# Designing a nanobody against a Stp1/IreP family phosphatase

The target is a bacterial PP2C-type Ser/Thr phosphatase of the Stp1/IreP family.

Target sequence: MRFEAAATTDPGLRRPDNEDAYLLDTERGLFCVADGMGGHAAGEVASRLAVEALAREMARPDAGAPLDARLRAAVAAANRAILEAAGRDPTLVGMGTTLTALALATDDRSFTIAHIGDSRAYLYRQGALTQLTADHTWVQQQVDAGLLTPEEARRHPLASMLTRALGISDDPEVDIIHGELEPGDLILLCSDGLTGMVDDAELAAILARDDLPLDGLARELTAAANRNGGMDNITAILIRAEA

Starting nanobody, numbered sequentially along the chain: QVQLQESGGGLVQAGGSLRLSCAASGNTFGIDVMGWYRQAPGKERELVASINDDGDTFYADSVKGRFTISRDNAKNTVYLQMNSLKPEDTAVYYCAAYEVNIYDSELNEFTPIIYWGQGTQVTVSS

A model of the two together, with the target as the first chain:
């Protein structure tokens, strides 16, 4: 199946720096968003290290290994890279990042997502937007336990508090999600700077447009986030399966 | 290790105003978010308003436009200005403070610690 991809990143209107990183590798069918955290420059180091380690591991020859096993190993390598950098430089201690990565299989349609944190992957198919990932946030745990509604979680004082990230422990728990593309599908990978400003209804309305090229759609996502406040760094990757 | 002390509650007639304050003391280094909850008799405790270190605020729909939360970071104190009070606002008001970025090695996750004040009664007569 043929596909196209486009990425955009924007520091937003309130942050001095952009601590998001992304990977757009259409030749390998590998895509990633990482949202860095830590004191001043440490968050951008963490997100960049994660994306670089992921890219390096997925470029290695690994004949016969299943895609999900390869992606898990690559995320583990990203985690080790962050921990090792923090071990060498005390100013980086405590840095971490989210990671949401999508790898396309060689069968043209199958994909695997590795996910930790509160960046997201969405599928837009036939007019319907579906979130593929679950946020690793404290409020999402409360929703899952029946202690908060989704509406209450969005408004909660701790709505952005992560429960999991890379760079924190030796063996973080990472979600693996499988799926298959159909012609005309659109996948969105994004950091919470988009979803914190733009709700699902507005996301779906932007993604439904057929009057813009894919890179124009990506830029419209960052423009919408900035129109709605631009409170955080904004990163988005769009992947479109050709009709 | 964080102590929260509320003040400013009391009895007021409908349409009146009260200002609640909550001072945090002790080891407040990791406190990022402070806010107010309320609990009316027989009801669940509900979030009223919150404010973070950056000054971002949230208000429940039932109080938006009538209540204002503010924070004095130098004093580690949060205030709730309550105007146009209604009998439905009658409740015990609790200050809350959230210490975040606490790694829980047993869960292999970050968890928060939530500190609560003792509560202050607000009664709005009709």
């Amino acid at each position: 199946m043929r596909f196209e991809a486009a990425a955009t990143t924007d520091p937003g209107l309130r942050r001095p720096d952009n601590e998001d990183a992304y990977l757009l590798d259409t030749e390998r069918g590998l895509f990633c968003v990482a949202d860095g955290m830590g004191g001043h420059a440490a968050g951008e180091v963490a997100s960049r290290l994660a994306v670089e380690a992921l890219a390096r591991e997925m470029a290695r020859p690994d004949a016969g290994a299943p895609l999900d096993a390869r992606l898990r190993a690559a995320v583990a390598a990203a985690n080790r890279a962050i921990l090792e950098a923090a071990g060498r430089d005390p100013t980086l201690v405590g840095m971490g990042t989210t990671l949401t990565a999508l790898a396309l299989a060689t069968d043209d349609r199958s994909f695997t997502i590795a996910h930790i944190g509160d960046s997201r992957a969405y599928l837009y198919r036939q007019g319907a937007l579906t979130q593929l990932t679950a946020d690793h946030t404290w409020v999402q745990q409360q929703v899952d336990a029946g202690l908060l509604t989704p509406e209450e979680a969005r408004r909660h004082p701790l709505a952005s508090m992560l429960t999991r990230a890379l760079g924190i422990s030796d063996d973080p728990e990472v979600d693996i999600i499988h799926g298959e593309l159909e012609p005309g599908d659109l996948i969105l990978l994004c950091s919470d700077g988009l979803t914190g400003m733009v709700d699902d209804a507005e996301l779906a309305a932007i993604l439904a447009r057929d009057d813009l090229p894919l890179d124009g759609l990506a830029r419209e996502l960052t423009a919408a986030a900035n129109r709605n406040g631009g409170m955080d760094n904004i990163t988005a990757i769009l992947i479109r399966a050709e009709a | 290790q964080v102590q929260l002390q509320e003040s400013g509650g009391g009895l007021v007639q409908a349409g009146g105003s009260l200002r609640l304050s909550c001072a945090a003391s002790g080891n407040t280094f990791g406190i990022d978010v402070m806010g107010w909850y309320r609990q009316a008799p027989g009801k669940e405790r509900e979030l009223v308003a919150s404010i973070n270190d950056d000054g971002d605020t949230f208000y429940a729909d039932s109080v938006k436009g009538r209540f204002t939360i503010s924070r004095d970071n130098a004093k580690n104190t949060v205030y709730l200005q309550m105007n146009s009070l209604k009998p439905e606002d009658t409740a015990v008001y609790y200050c809350a403070a959230y210490e975040v970025n606490i790694y829980d090695s047993e869960l292999n996750e970050f968890t928060p610690i939530i500190y609560w004040g003792q509560g202050t009664q607000v009664t709005v007569s009709s």

Every structure and outcome here was computed, and nothing was measured in the lab.

## CDR3 positions 110 to 113

The first round changed the binder's phenylalanine 110 to leucine and isoleucine 113 to threonine. Phe110 had packed against the target's Thr163 and Ile168 and made a backbone-to-backbone hydrogen bond with Thr163, while Ile113 had no steady contact. The pair was predicted to be advantageous and became the current lead. Leu110 kept the same contacts, Thr113 stayed clear of the target, and the binder's Ile114 lost its packing on the target's Trp138. The contacts alone did not explain the gain.

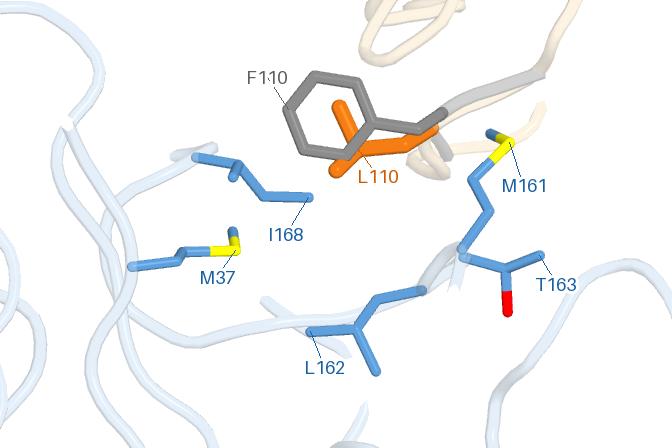
Phenylalanine 110 to leucine near the target's Thr163 and Ile168, with the old side chain gray, the new one orange and target residues blue. Here and below, any dashes link polar atoms that lie close in one sampled model; the description keeps to bonds found in a majority of the models.

Round two changed proline 112 to valine. The proline had sat against a hydrophobic patch formed by the target's Trp138, Leu158 and Met161. This was predicted to be severely damaging, and no reliable complex emerged. Valine is also small and nonpolar, so the missing ingredient was probably proline's ring, which restrains the backbone as well as packing.

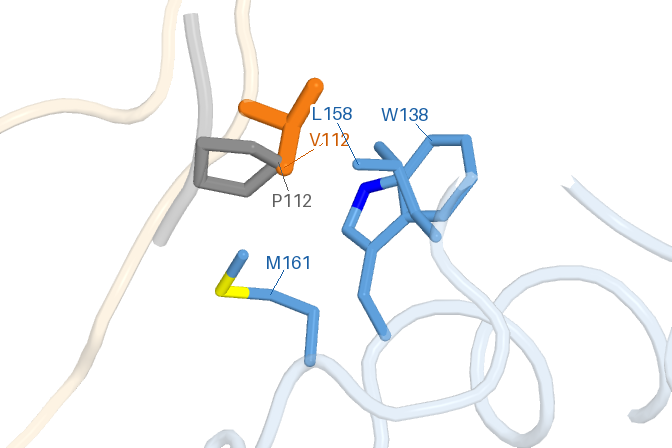
Proline 112 to valine beside the target's Trp138, Leu158 and Met161.

Round three returned leucine 110, lying against the target's Thr163 and Ile168, to phenylalanine, leaving Thr113 in place. The reversal was predicted to be strongly damaging. Phe110 made the same contacts, and the binder's Tyr103 even gained packing on Ile168. This isolated leucine as the preferred residue in this background, perhaps because a smaller, branched side chain fits better than a flat ring.

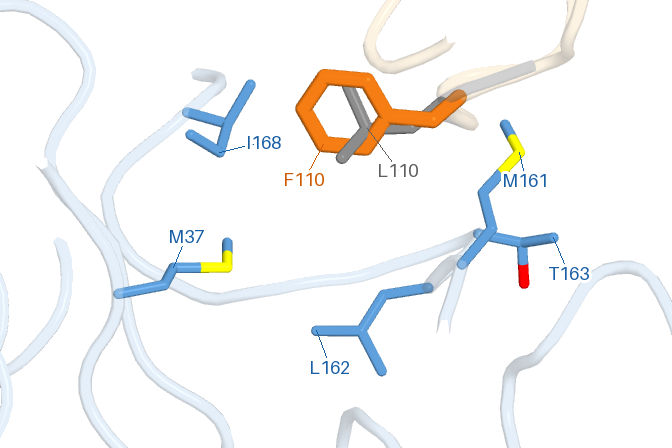
Leucine 110 to phenylalanine near the target's Met161, Thr163 and Ile168.

## CDR1, CDR2 and the Arg155 to Leu158 stretch

Round four changed valine 33 to isoleucine in CDR1 and phenylalanine 58 to asparagine in CDR2. In the current lead, Val33 touched the target's Leu158 and Phe58 rested on its Arg155. Predicted to be advantageous, both changes were carried forward. Ile33 packed on the target's Pro157, and Asn58 hydrogen-bonded to the backbone of Arg155. Either the longer aliphatic side chain or the directional amide bond could have helped, as neither was tested alone.

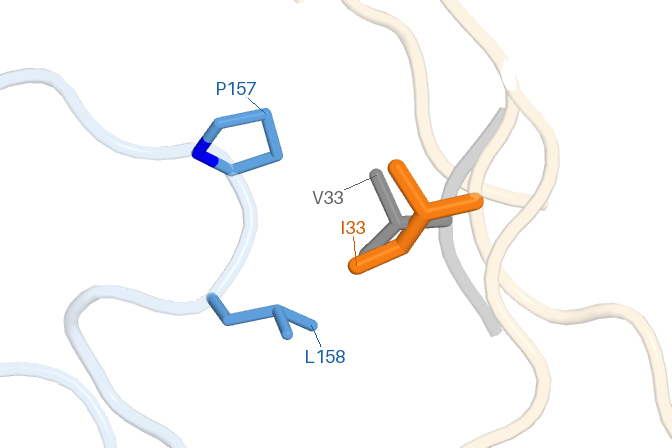
Valine 33 to isoleucine beside the target's Pro157 and Leu158.

## CDR3 and the Trp138, Leu158 and Met161 patch

Round five tried proline 112 to valine on this new lead, where the proline still met the target's Trp138, Leu158 and Met161. Again it was predicted to be severely damaging, with no trustworthy pose. The changes at 33 and 58 evidently could not compensate.

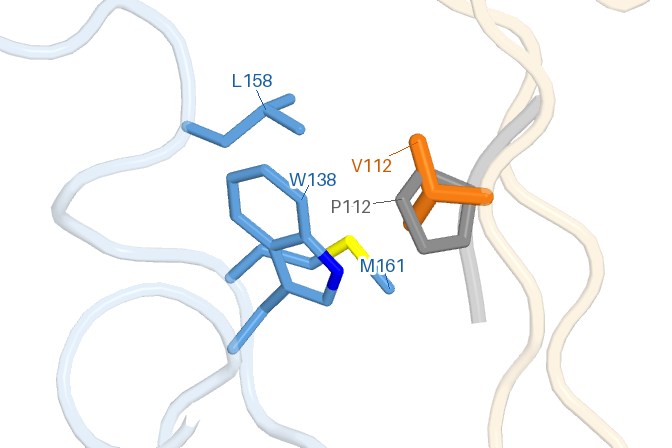
Proline 112 to valine, laid onto the earlier design's pose, with the target's Trp138, Leu158 and Met161.

In round six, valine 100, which packed on the target's Met161, became proline. The change was predicted to be highly damaging, and the nanobody could no longer be placed with confidence. Proline removes a backbone NH and restricts the chain's angles, so here it may have distorted CDR3.

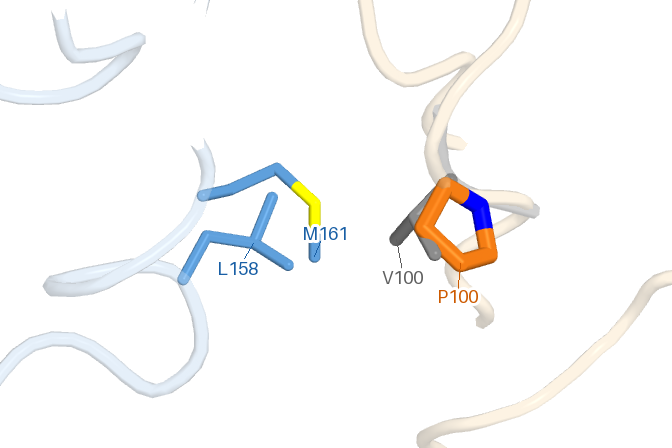
Valine 100 to proline near the target's Leu158 and Met161.

Round seven combined asparagine 58 to glutamine with proline 112 to leucine. Asn58 had bonded to the target's Arg155 backbone, and Pro112 had occupied the hydrophobic patch. Together they were predicted to be very damaging, leaving no credible complex. Losing the proline might have sufficed, though glutamine's extra length could also have misplaced the amide.

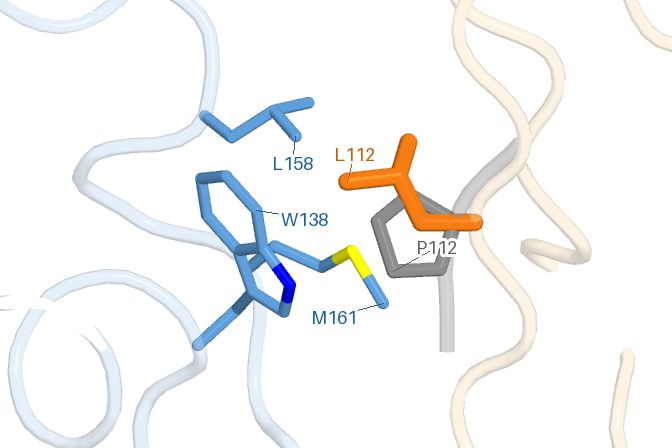
Proline 112 to leucine, laid onto the earlier design's pose, with the target's Trp138, Leu158 and Met161.

Round eight changed tyrosine 98 to histidine and isoleucine 114 to leucine. Tyr98 had packed on the target's Pro157 and Leu158, and in this lead Ile114 was back against Trp138. The combination was predicted to be severely damaging and gave no dependable pose. Histidine's smaller, more polar ring may suit that nonpolar surface poorly, but leucine's different branching could also have mattered.

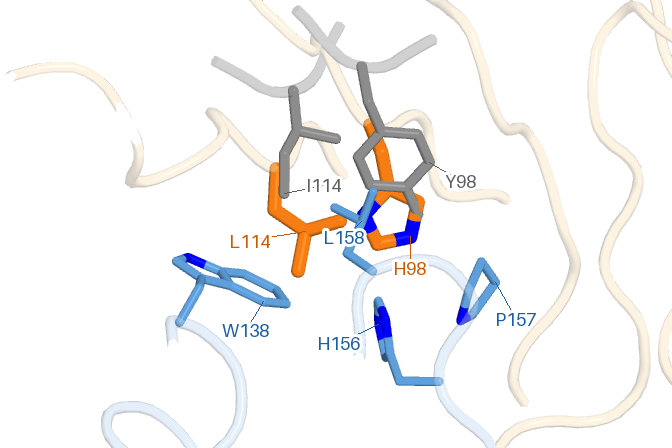
Tyrosine 98 to histidine and isoleucine 114 to leucine, with the target's Trp138, His156, Pro157 and Leu158.

Round nine paired asparagine 101 to glutamine with proline 112 to isoleucine. Asn101 had only grazed the target's Met161 and Leu162, whereas Pro112 packed on Trp138, Leu158 and Met161. These changes were predicted to be strongly damaging, and the binding mode became uncertain. The earlier valine results made the lost proline the likelier cause.

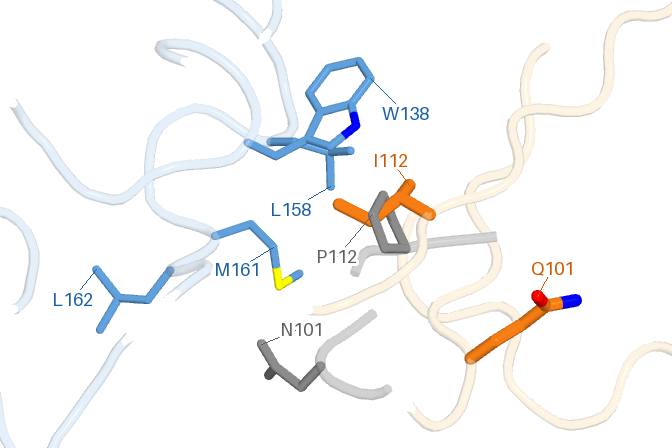
Proline 112 to isoleucine and asparagine 101 to glutamine, with the target's Trp138, Leu158, Met161 and Leu162.

## Aromatic side chains across the interface

Round ten changed tyrosine 103, which lay against the target's Ser169, to isoleucine. That single change was predicted to be severely damaging, with no convincing complex. A short, beta-branched side chain may have lacked the reach of the ring or disturbed the loop's shape.

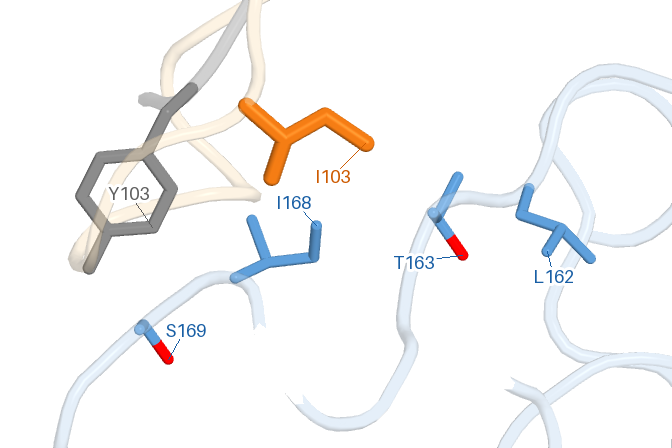
Tyrosine 103 to isoleucine near the target's Ile168 and Ser169.

Round eleven changed asparagine 58 to tyrosine and proline 112 to tryptophan, replacing the residues that bonded to the target's Arg155 backbone and packed on its hydrophobic patch. The pair was predicted to be highly damaging and yielded no reliable pose. Tryptophan probably added crowding to the loss of proline's restraint, and the tyrosine's share could not be separated.

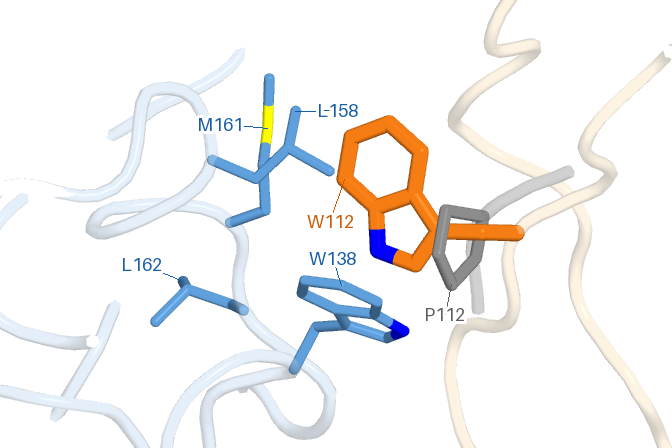
Proline 112 to tryptophan among the target's Trp138, Leu158, Met161 and Leu162.

In round twelve, tyrosine 98, packed on the target's Pro157 and Leu158, became phenylalanine. This was predicted to be tolerated, with essentially no difference, and the current lead kept its tyrosine. Phe98 made the same contacts, suggesting that the six-membered ring did the work and the hydroxyl was dispensable.

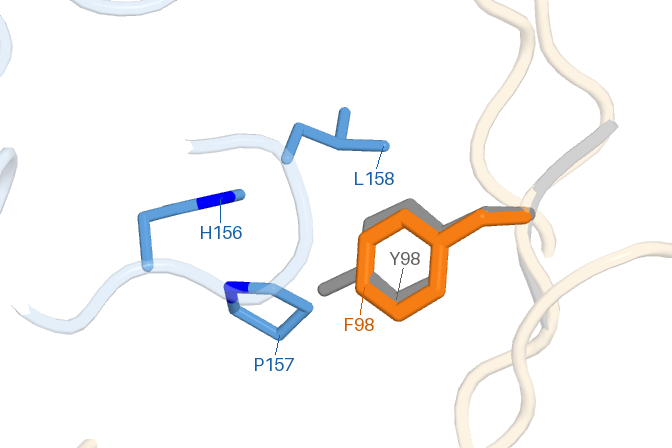
Tyrosine 98 to phenylalanine beside the target's His156, Pro157 and Leu158.

## CDR3 along the Thr163 to Asp171 loop

Round thirteen changed leucine 110 to tyrosine and isoleucine 114 to threonine. Leu110 had held the backbone bond to the target's Thr163 and packed on Thr163 and Ile168, while Ile114 touched Trp138. The result was predicted to be very damaging, and no pose could be trusted. That fitted round three's preference for leucine over a ring, although a smaller, polar residue at 114 may have contributed.

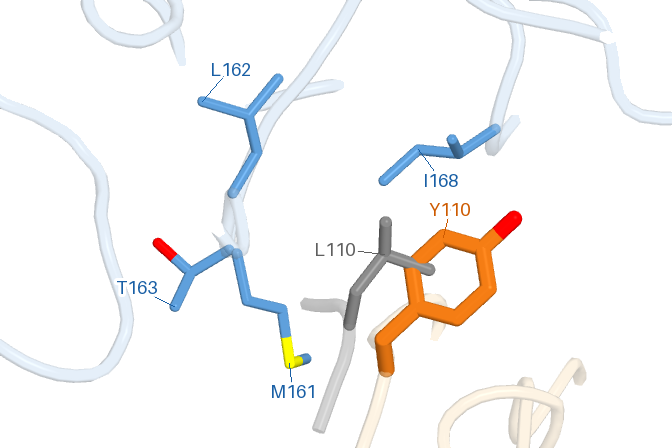
Leucine 110 to tyrosine, laid onto the earlier design's pose, near the target's Thr163 and Ile168.

Round fourteen changed asparagine 101 to methionine and asparagine 108 to phenylalanine. Asn101 had brushed the target's Met161 and Leu162, and Asn108 had hydrogen-bonded to Ser169 and the backbone of Asp171. This pairing was predicted to be severely damaging, leaving the complex ill defined. Phenylalanine's side chain cannot make such bonds, which made 108 the stronger suspect without clearing 101.

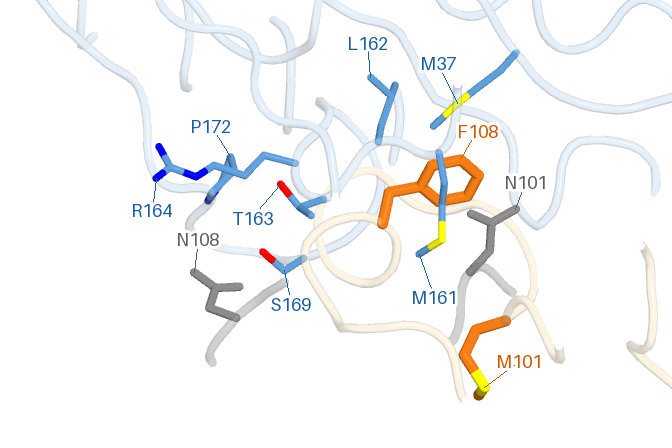
Asparagine 108 to phenylalanine and asparagine 101 to methionine, laid onto the earlier design's pose, near the target's Met161, Leu162 and Ser169.

## The CDR1 edge

Round fifteen changed aspartate 32, which had no steady target contact, to glutamate. The change was predicted to be advantageous and was kept. Glu32 had the same charge and no steady contact either, so the contacts offered no explanation.

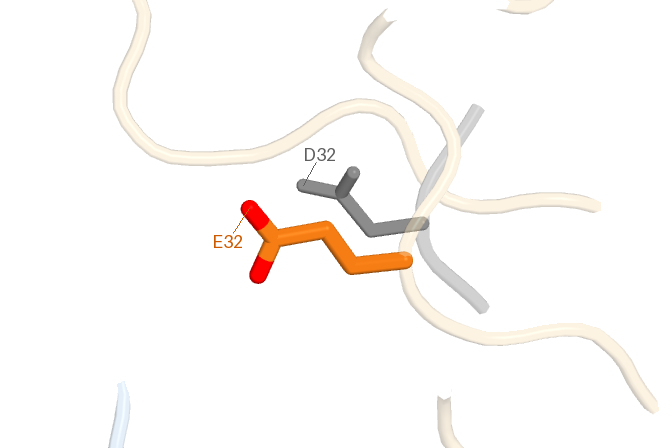
Aspartate 32 to glutamate, with no target residue close enough to be drawn.

## What the target wants from a binder

That design was the best of the run, with a confidently modelled interface and a large predicted improvement over the start. It carried Glu32, Ile33, Asn58, Leu110 and Thr113.

Final nanobody: QVQLQESGGGLVQAGGSLRLSCAASGNTFGIEIMGWYRQAPGKERELVASINDDGDTNYADSVKGRFTISRDNAKNTVYLQMNSLKPEDTAVYYCAAYEVNIYDSELNELTPTIYWGQGTQVTVSS

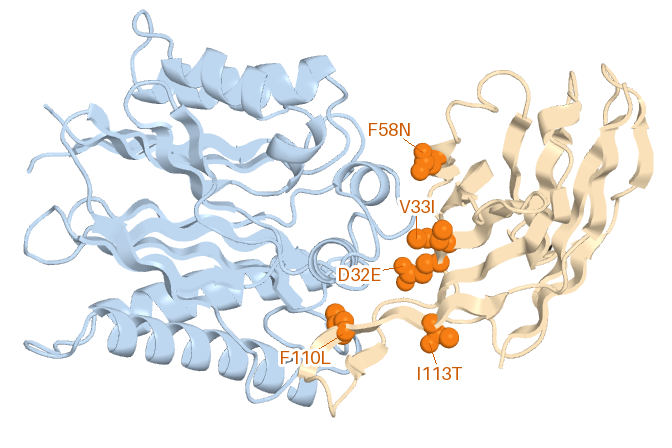
The final complex, with the target pale blue, the binder pale orange and side chains that differ from the start as orange spheres.

The predictions favored a CDR3 with proline at 112 against the target's Trp138, Leu158 and Met161, valine at 100 on Met161, and leucine at 110 on Thr163 and Ile168. They favored tyrosine or phenylalanine at 98 over the target's Pro157 and Leu158, and tyrosine at 103 by Ile168 and Ser169. Ile33 on Pro157 and Asn58 at the Arg155 backbone were favored as a pair, and Glu32 for reasons unknown.

Polar contacts completed the modelled interface. The binder's Asn108 bonded to Ser169 and Asp171, its Glu109 bonded to Gln141 and formed a salt bridge with Arg164, and its Asp54 paired with Arg15. Glu109 and Asp54 were never varied, nor were Leu47 and Ser50, which packed on the target's Pro157.

The predictions argued most clearly against replacing Pro112, putting proline at 100 or isoleucine at 103, and having an aromatic ring at 110. Histidine at 98, phenylalanine at 108 and substitutions at 101 or 114 fared badly only in pairs, so those warnings are less certain.